# Fitting an antibody to the aromatic and acidic surface of a VapC toxin

How can an antibody cover a greasy patch while also satisfying the charges around it? The site here, on a type II toxin-antitoxin VapC family toxin from Alphaproteobacteria, mixes aromatic rings and small helical residues with glutamates and arginines. Burying nonpolar surface is favorable, but burying a charge without a partner is costly.

Target sequence: MYFDGTTLITLLADPDRAAAALVGAHRRFTSPLAVIEVLAARPDAGVTEFLDAQGIELRDMPPAHRLVEFAQAEGGADVGRLLHGACAAYYEAEVFVLPPQV

Starting antibody Fv: VH: EVQLQQSGAELVKPGSSVKISCKTSGDTKKVYFINWVKQSHGKSLEWIGNIQPLWEQIRYNQKFKGKATLTVDKSSSTAYIQLNSLTSEDSAVYYCARQDYNLAGYQYTYFAYWGQGTTLTVSS VL: DIVMTQSPASLSASVGDTVTITCRASEFIRNKLTWYQQKQGGSPQLLVYAASNLADAVPSRFSGSGSGTQFSLKINRLQPEDFGTYYCQHYSSYSAAFGGGTKLEIK

Predicted structure:
């Protein structure tokens, strides 16, 4: 399961929701892009502690030539979506989708 | 429009190998998988595995590991399945199917495009 | 490994009937389920994706429903051209599984 920046921001803001939502999520990981997005929105966020507490691995971005190949093949999207999409695809993972809140 | 053209029917002997091709035409700029599906006599459909041509990432159904080998020639937009150590149980129709990436949802979708099928007959 | 259990294996019905085919996943799959129709001599054709969305040009008498582990395909006002075999399929980015199929025969 790959976690993008928007998801991490939401989970950090609501720890009780995070604990419930992550039940059954396997092979949890994120990227430097997602971490930077969290810190850009909330510079004082305890993102490292959160990742450790939730068992979410921080992996490297894909190699630059793989990112370029993905962007050339996919096209027509914003940079953030392309980079997150490439991360999930490179590591052969599905993107975690946060359940709707009632 | 995306189209998948498979190679023709094969009649082969037990113990041999066969290689079936699947050529994609149309929009080739998208990220996609080529999936391979076996249809045995009767009606059973079985997923064999897939290959992503962009990065040549390959997955197999565990049942078909050692039986099937998936490859791609990116320059010709052609995917291949090689079936080894053939027995009568390998006699079936083999389909390729294209599964496109939907970046809006960060996921591969359903099998939208199917080849016409390749009949493999293994007979002594 | 996700197993799709489809029932019934075969079904006879008259033109004008309403029929329902069911599919159960061995694990929670949300809405990642497709329905295909295969006519004799042809390739599978998409009917329904994401459990409930009709593919283009599919008549509105077809409908899909369900989520999680239980799914159904309903055909209202059965027509002669609906004869064939129907398959459910779970898909993910990195695996797929098919149901055993339902042969629909028109009386």
């Amino acid at each position: 399961m790959y976690f993008d920046g928007t998801t991490l921001i939401t989970l950090l803001a609501d720890p009780d929701r995070a604990a419930a939502a992550l039940v059954g999520a396997h092979r949890r990981f994120t990227s430097p892009l997602a971490v930077i997005e969290v810190l850009a929105a909330r510079p004082d966020a305890g993102v490292t502690e959160f990742l450790d507490a939730q068992g979410i691995e921080l992996r490297d971005m894909p190699p630059a030539h793989r990112l370029v190949e993905f962007a050339q093949a996919e096209g027509g999207a914003d940079v953030g979506r392309l980079l997150h999409g490439a991360c999930a695809a490179y590591y052969e993972a599905e993107v975690f989708v946060l359940p709707p809140q009632v | 429009e995306v189209q998948l053209q498979q190679s023709g029917a094969e009649l082969v002997k037990p113990g041999s190998s066969v290689k079936i091709s699947c050529k994609t035409s149309g929009d080739t700029k998208k990220v996609y998988f080529i999936n391979w599906v076996k249809q045995s006599h009767g009606k059973s459909l079985e997923w064999i595995g897939n290959i992503q041509p962009l990065w040549e990432q390959i997955r197999y159904n565990q049942k078909f590991k050692g039986k099937a080998t998936l490859t791609v020639d990116k320059s010709s937009s052609t995917a291949y399945i090689q079936l080894n150590s053939l027995t009568s149980e390998d006699s079936a129709v083999y389909y390729c199917a294209r599964q496109d990436y939907n970046l809006a949802g960060y996921q591969y979708t359903y099998f939208a495009y199917w080849g016409q099928g390749t009949t493999l007959t293994v007979s002594s | 490994d996700i197993v799709m259990t489809q029932s019934p294996a075969s079904l006879s019905a008259s033109v004008g009937d309403t029929v329902t085919i069911t599919c159960r996943a061995s694990e929670f799959i949300r809405n990642k389920l497709t329905w295909y129709q295969q006519k004799q001599g042809g390739s599978p054709q998409l009917l329904v994706y994401a459990a409930s969305n009709l593919a283009d040009a599919v008549p509105s008498r077809f409908s899909g429903s369900g989520s999680g582990t239980q799914f159904s395909l309903k055909i209202n006002r059965l027509q002669p051209e609906d004869f064939g075999t129907y398959y459910c399929q779970h898909y993910s980015s990195y695996s797929a599984a098919f149901g055993g199929g339902t042969k629909l025969e028109i009386k």

Numbering is sequential along each chain, rather than following an antibody scheme. All structures and binding outcomes here are computed, not measured. Each step edits the best design so far and is compared with it.

## Step 1: heavy-chain V31K and W55Q

Introducing V31K and W55Q sharply lowers predicted affinity. In the starting design, W55 in CDR-H2 lies against target R66, F70, A89 and Y90 and hydrogen-bonds to E69, while V31 in CDR-H1 meets target F70 and E74. The variant cannot be placed reliably, perhaps because both edits strip nonpolar cover from target F70.

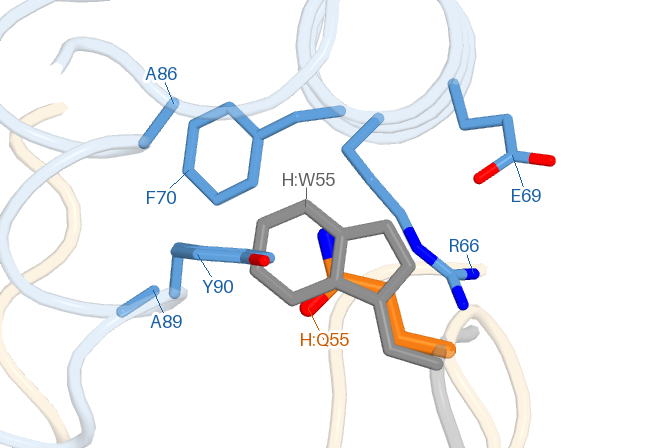
Heavy-chain W55Q laid onto the earlier pose near target R66, E69, F70 and Y90, with the old side chain gray, the new one orange and target residues blue. The close-ups each come from a single predicted structure, whose polar contacts are dashed; a bond that most other predictions lack is treated as absent in the text.

## Step 2: heavy-chain W55K and light-chain Y94M

The W55K, Y94M variant shows greatly reduced binding in the model, with no dependable pose. Y94 in CDR-L3 normally rests along target E92, A93 and E94. Flexible side chains replace two broad rings, and lysine could also be repelled by target R66.

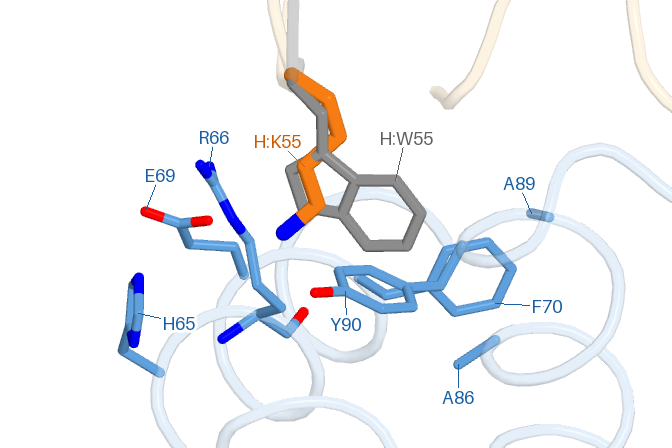
Heavy-chain W55K laid onto the earlier pose near target R66, E69, F70 and Y90.

## Step 3: heavy-chain L54Y, W55Y and G105A, and light-chain Y94Q

Swapped into the best design so far, these four edits severely impair predicted binding. L54 in CDR-H2 sits against target E69, F70 and A73, while G105 in CDR-H3 has no lasting contact. Reshaping positions 54 and 55 while removing the light-chain ring may disturb both sides of the interface, but the pose is too uncertain to tell.

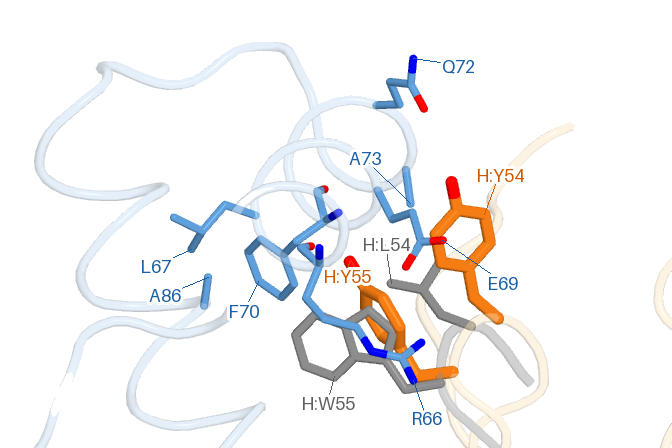
Heavy-chain W55Y and L54Y laid onto the earlier pose near target R66, E69, F70 and A73.

## Step 4: heavy-chain K30R, A104T and Y106L, and light-chain S92D

This variant is expected to bind less tightly, and its placement is unresolved. In CDR-H3, Y106 spans target R81, H84, G85 and V95, and the A104 backbone hydrogen-bonds to target R81. Heavy-chain K30 and light-chain S92 only graze target A73 and E94, respectively. Leucine may cover too little surface, and aspartate may repel target E94.

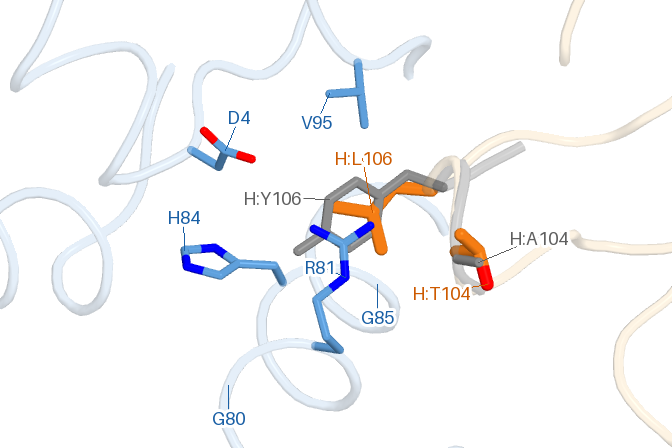
Heavy-chain Y106L and A104T near target R81, H84, G85 and V95.

## Step 5: heavy-chain Y108F and light-chain Y94F

With Y108F and Y94F, predicted binding is probably looser, and no clear pose emerges. Each edit removes only a hydroxyl. Y108 in CDR-H3 just brushes target A89, and neither tyrosine has a modelled hydrogen bond to the target, so the contacts do not explain the loss.

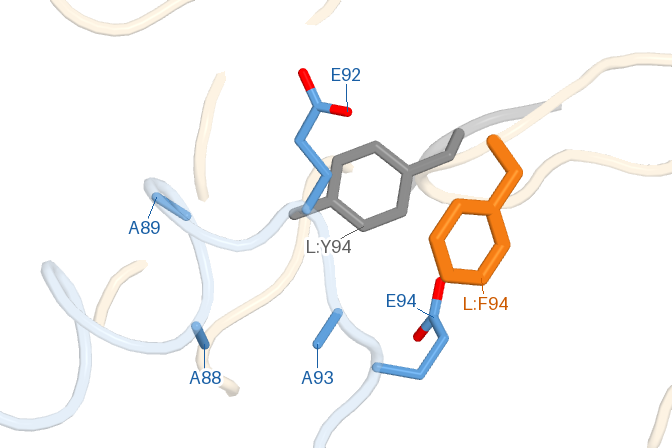
Light-chain Y94F near target E92, A93 and E94.

## Step 6: heavy-chain V31K, W55E, Y101T and L103W

What these edits produce is much weaker predicted binding, without a settled pose. In CDR-H3, Y101 contacts target F70 and G85, and L103 contacts target F70, R81 and L82. All four edited residues border target F70, so its surroundings change at once. Glutamate at 55 may also repel target E69.

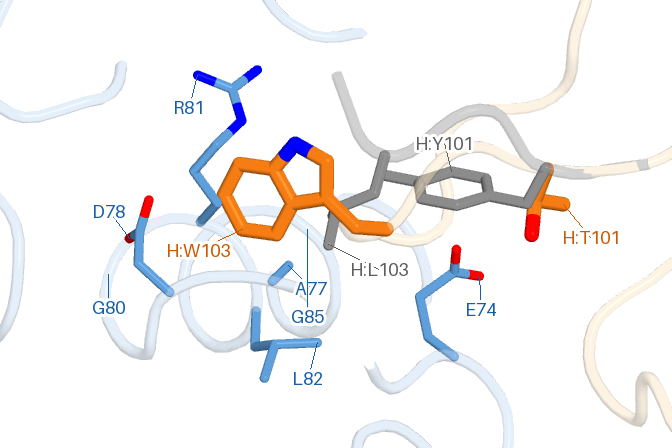
Heavy-chain L103W and Y101T laid onto the earlier pose near target E74, R81, L82 and G85.

## Step 7: heavy-chain Q57H and R59K, and light-chain S93N and A96S

Introducing these four edits raises predicted affinity. Light-chain N93 keeps the backbone hydrogen bond to target E94, and now also touches target A93 and bonds to its backbone, as suits an amide. Light-chain S96 makes no lasting contact.

In CDR-H2, H57 rests against target Y90, giving up glutamine's bond to that residue's backbone and its contact with target E92. K59 preserves the salt bridge to target E92. Elsewhere, heavy-chain V31 gains a backbone bond to target E74, and L54 leaves target F70. No edit can take sole credit, and all four carry forward.

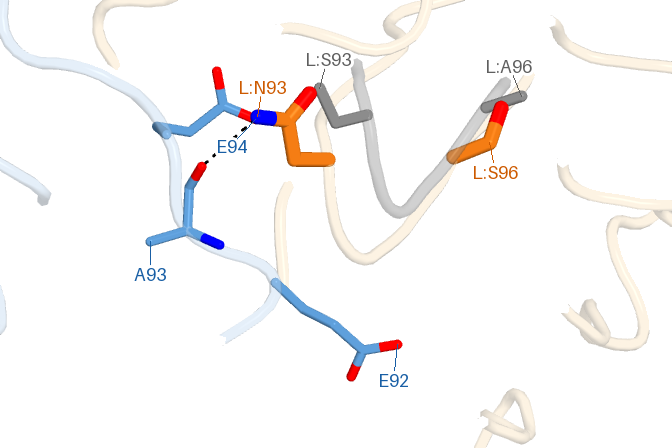
Light-chain S93N and A96S near target E92, A93 and E94.

## Step 8: heavy-chain L54V and light-chain K32V

The L54V, K32V variant shows a steep fall in computed binding and has no trustworthy pose. Valine cannot form the salt bridge that K32 in CDR-L1 makes with target E94. At position 54, it may fall short of target E69 and A73.

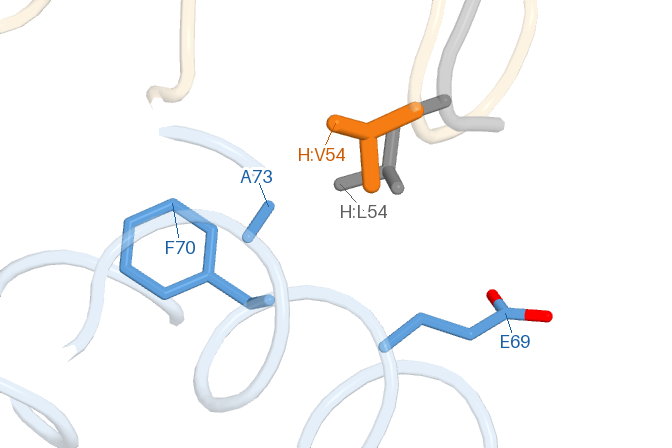
Heavy-chain L54V near target E69, F70 and A73.

## Step 9: heavy-chain L54F and W55Y

Swapped in together, L54F and W55Y badly impair predicted binding and leave the pose uncertain. Aromatic character alone seems insufficient here. Tyrosine lacks the breadth of tryptophan and the ring NH suited to target E69, while phenylalanine may fit poorly beside target A73.

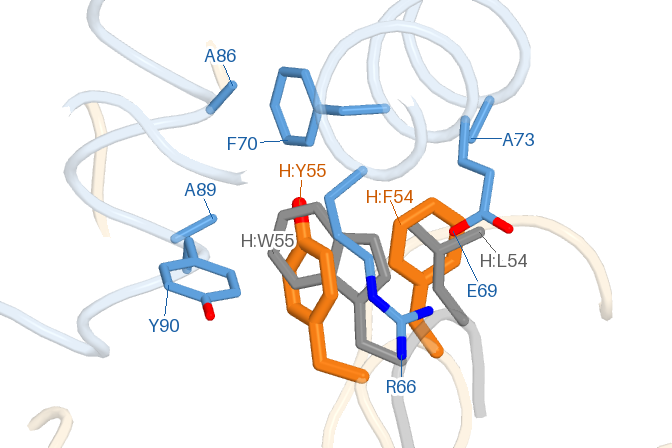
Heavy-chain W55Y and L54F near target E69, F70, A73 and Y90.

## Step 10: heavy-chain V31I, Y101W and Y106W, and light-chain N93F

This variant is expected to bind far less tightly, with no reliable placement. Every edit adds bulk, which may crowd the interface. Y101 by now hydrogen-bonds to the backbone of target G85, and tryptophan removes its hydroxyl. Phenylalanine likewise cannot reproduce the light-chain N93 bond to target A93.

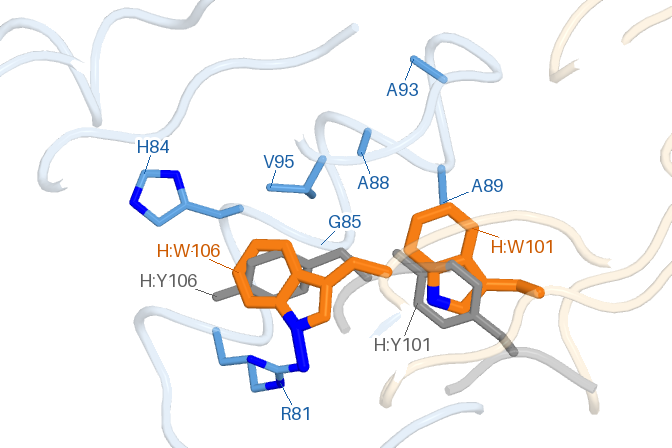
Heavy-chain Y106W and Y101W near target R81, H84, G85 and A89.

## Step 11: heavy-chain L54I and Y106R

With L54I and Y106R, predicted binding is probably much looser, and the model finds no convincing arrangement. Arginine would bring positive charge beside target R81 in place of a flat ring. Isoleucine matches leucine's size but branches nearer the backbone, which could alter the fit against target E69 and A73.

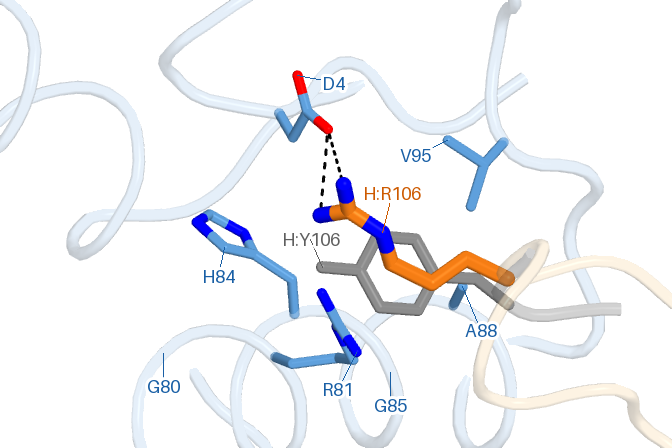
Heavy-chain Y106R near target R81, H84, G85 and V95.

## Step 12: heavy-chain K59R and light-chain L33F

What K59R and L33F produce is tighter predicted binding. The restored arginine pairs with target E92 as lysine did, and F33 in CDR-L1 has no lasting target contact. Heavy-chain L103 trades target L82 for E74, and A104 loses its bond to target R81. These contacts offer no clear explanation, though F33 might help shape its loop. Both edits carry forward.

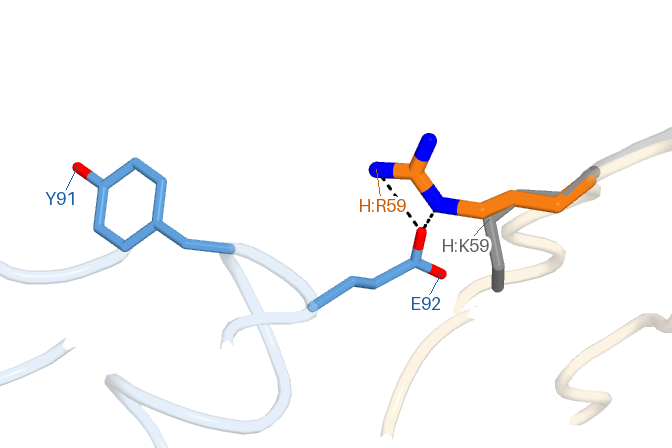
Heavy-chain K59R near target Y91 and E92.

## Step 13: heavy-chain L103V and Y108R

Introducing L103V and Y108R lowers predicted affinity. Yet V103 keeps target F70, E74 and R81 and adds L82, while R108 forms a salt bridge with target E92. The contacts do not account for the decline. Adding interactions need not help, since desolvating a charge or altering a loop has its own cost.

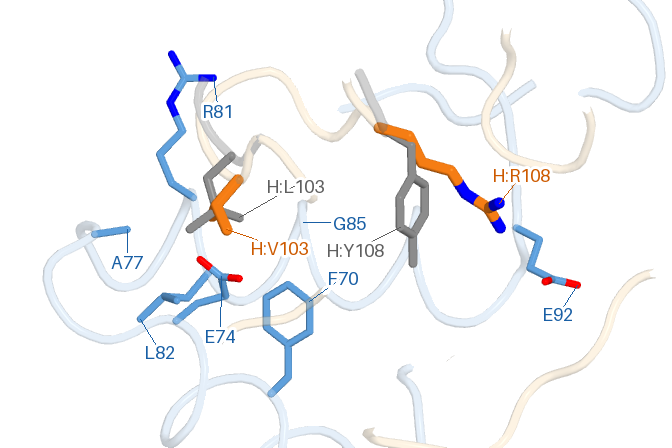
Heavy-chain L103V and Y108R near target F70, E74, R81 and E92.

## Step 14: heavy-chain K29L and Y108T

The K29L, Y108T variant shows reduced binding in the model. L29 in CDR-H1 only skims target Q72, A73 and E74, and T108 loses the faint contact with target A89. The heavy chain gains backbone bonds to target A73 and E92, but light-chain N93 and Y94 loosen against target A93 and E94. Y108 may help support the loops, as all its replacements accompany losses.

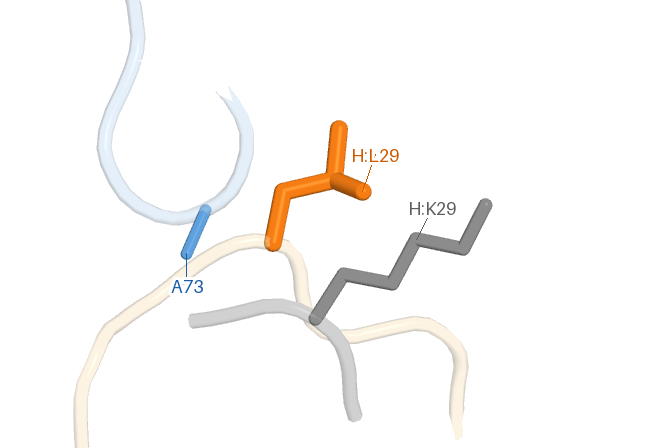
Heavy-chain K29L near target A73, with the old binder laid onto the new pose.

## Step 15: heavy-chain F33L and light-chain S92Y

Swapped into the best design so far, F33L and S92Y boost predicted binding. In CDR-L3, Y92 lies against target E94, which serine hardly reached. Light-chain R30 gains a salt bridge to target E94 and a bond to the backbone of target V95, and heavy-chain L54 returns to target F70.

In exchange, light-chain N93 lets go of target A93, and Y94 of target E94. Heavy-chain position 33, in CDR-H1, loses a marginal contact with target E92. Better enclosure of target E94 is a plausible cause of the gain, though neither edit is tested alone. Both carry forward.

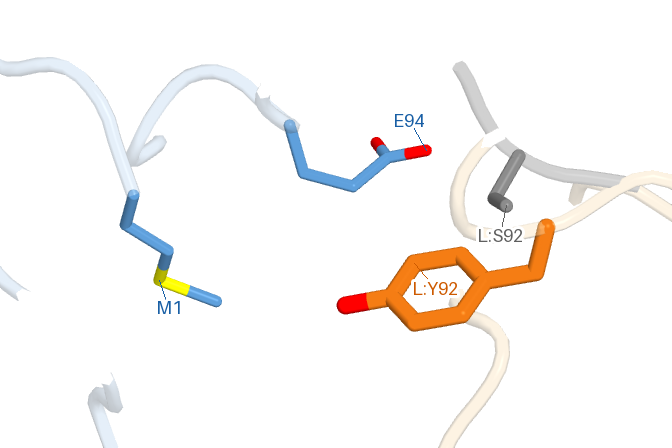
Light-chain S92Y near target M1 and E94.

## Step 16: heavy-chain V31H and Y106N

The V31H, Y106N variant is expected to bind much less tightly. H31 still meets target F70 and hydrogen-bonds to E74. N106 bonds to the backbone of target R81 and touches G85, but abandons H84 and V95. Heavy-chain Y101 also loses its hold on target G85. New polar bonds apparently cannot make up for the lost ring coverage.

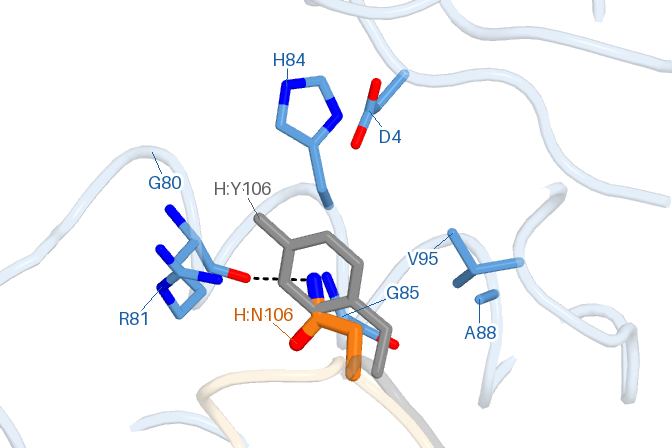
Heavy-chain Y106N near target R81, H84, G85 and V95.

## Step 17: heavy-chain Y106E and light-chain Y94D

With Y106E and Y94D, predicted binding is probably far looser. The pose shifts: E106 merely grazes target V97, and D94 leaves target E92 and A93 to pair with target R27. Light-chain R30 and Y92 both lose target E94. Replacing two rings with acids near an acidic loop plausibly displaces the antibody.

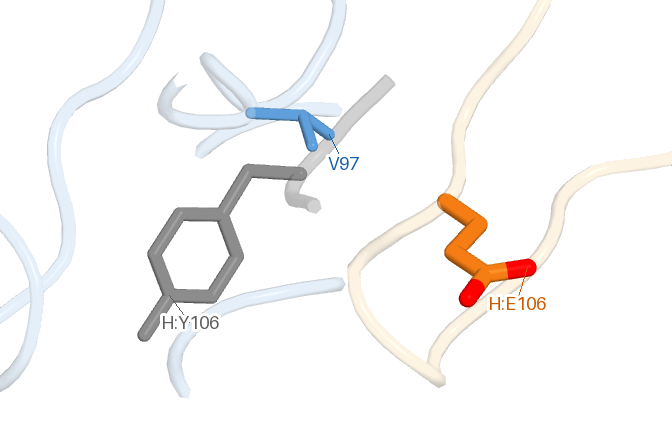
Heavy-chain Y106E near target V97, with the old binder laid onto the new pose.

## Step 18: heavy-chain K30H and R59Y

What K30H and R59Y produce is weaker predicted binding. H30 stays as peripheral to target A73 and E74 as lysine was, while Y59 loses the salt bridge to target E92. That missing charge pair is the likelier cause, even though heavy-chain A104 regains its bond to target R81.

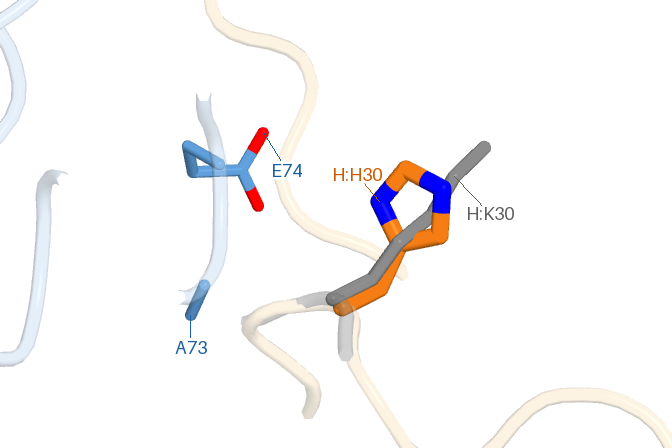
Heavy-chain K30H near target A73 and E74.

## What this target wants from a binder

The best design overall comes from step 15. It carries heavy-chain F33L and Q57H and light-chain L33F, S92Y, S93N and A96S. It is predicted to bind far better than the start, with moderate confidence in the interface.

Final antibody Fv: VH: EVQLQQSGAELVKPGSSVKISCKTSGDTKKVYLINWVKQSHGKSLEWIGNIQPLWEHIRYNQKFKGKATLTVDKSSSTAYIQLNSLTSEDSAVYYCARQDYNLAGYQYTYFAYWGQGTTLTVSS VL: DIVMTQSPASLSASVGDTVTITCRASEFIRNKFTWYQQKQGGSPQLLVYAASNLADAVPSRFSGSGSGTQFSLKINRLQPEDFGTYYCQHYYNYSSAFGGGTKLEIK

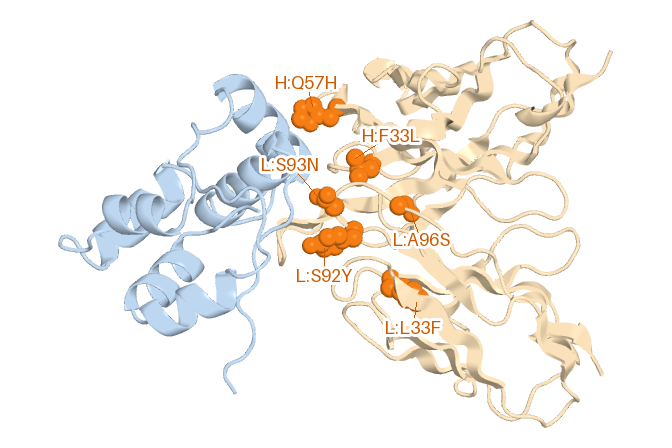
The final complex, with the target pale blue, the binder pale orange and side chains that differ from the start as orange spheres.

On the helical face, the predictions favor nonpolar cover around target F70. Heavy-chain V31, L54 and L103 supply aliphatic side chains, while W55 combines a broad ring with a hydrogen bond to target E69. Heavy-chain Y101 and Y106 cover the region around target G85, whose missing side chain leaves room for rings.

At the acidic loop, the predictions favor positive charges flanked by rings. Heavy-chain R59 pairs with target E92, with H57 alongside. Light-chain R30 and K32 pair with target E94, while Y92, N93 and Y94 line the same loop.

The predictions argue against replacing heavy-chain L54, W55, Y106 or Y108 or light-chain Y94, even conservatively, and against removing the basic residues or adding acids near target E92 and E94. Since every step combines edits, these preferences are inferred from recurring patterns and modelled contacts.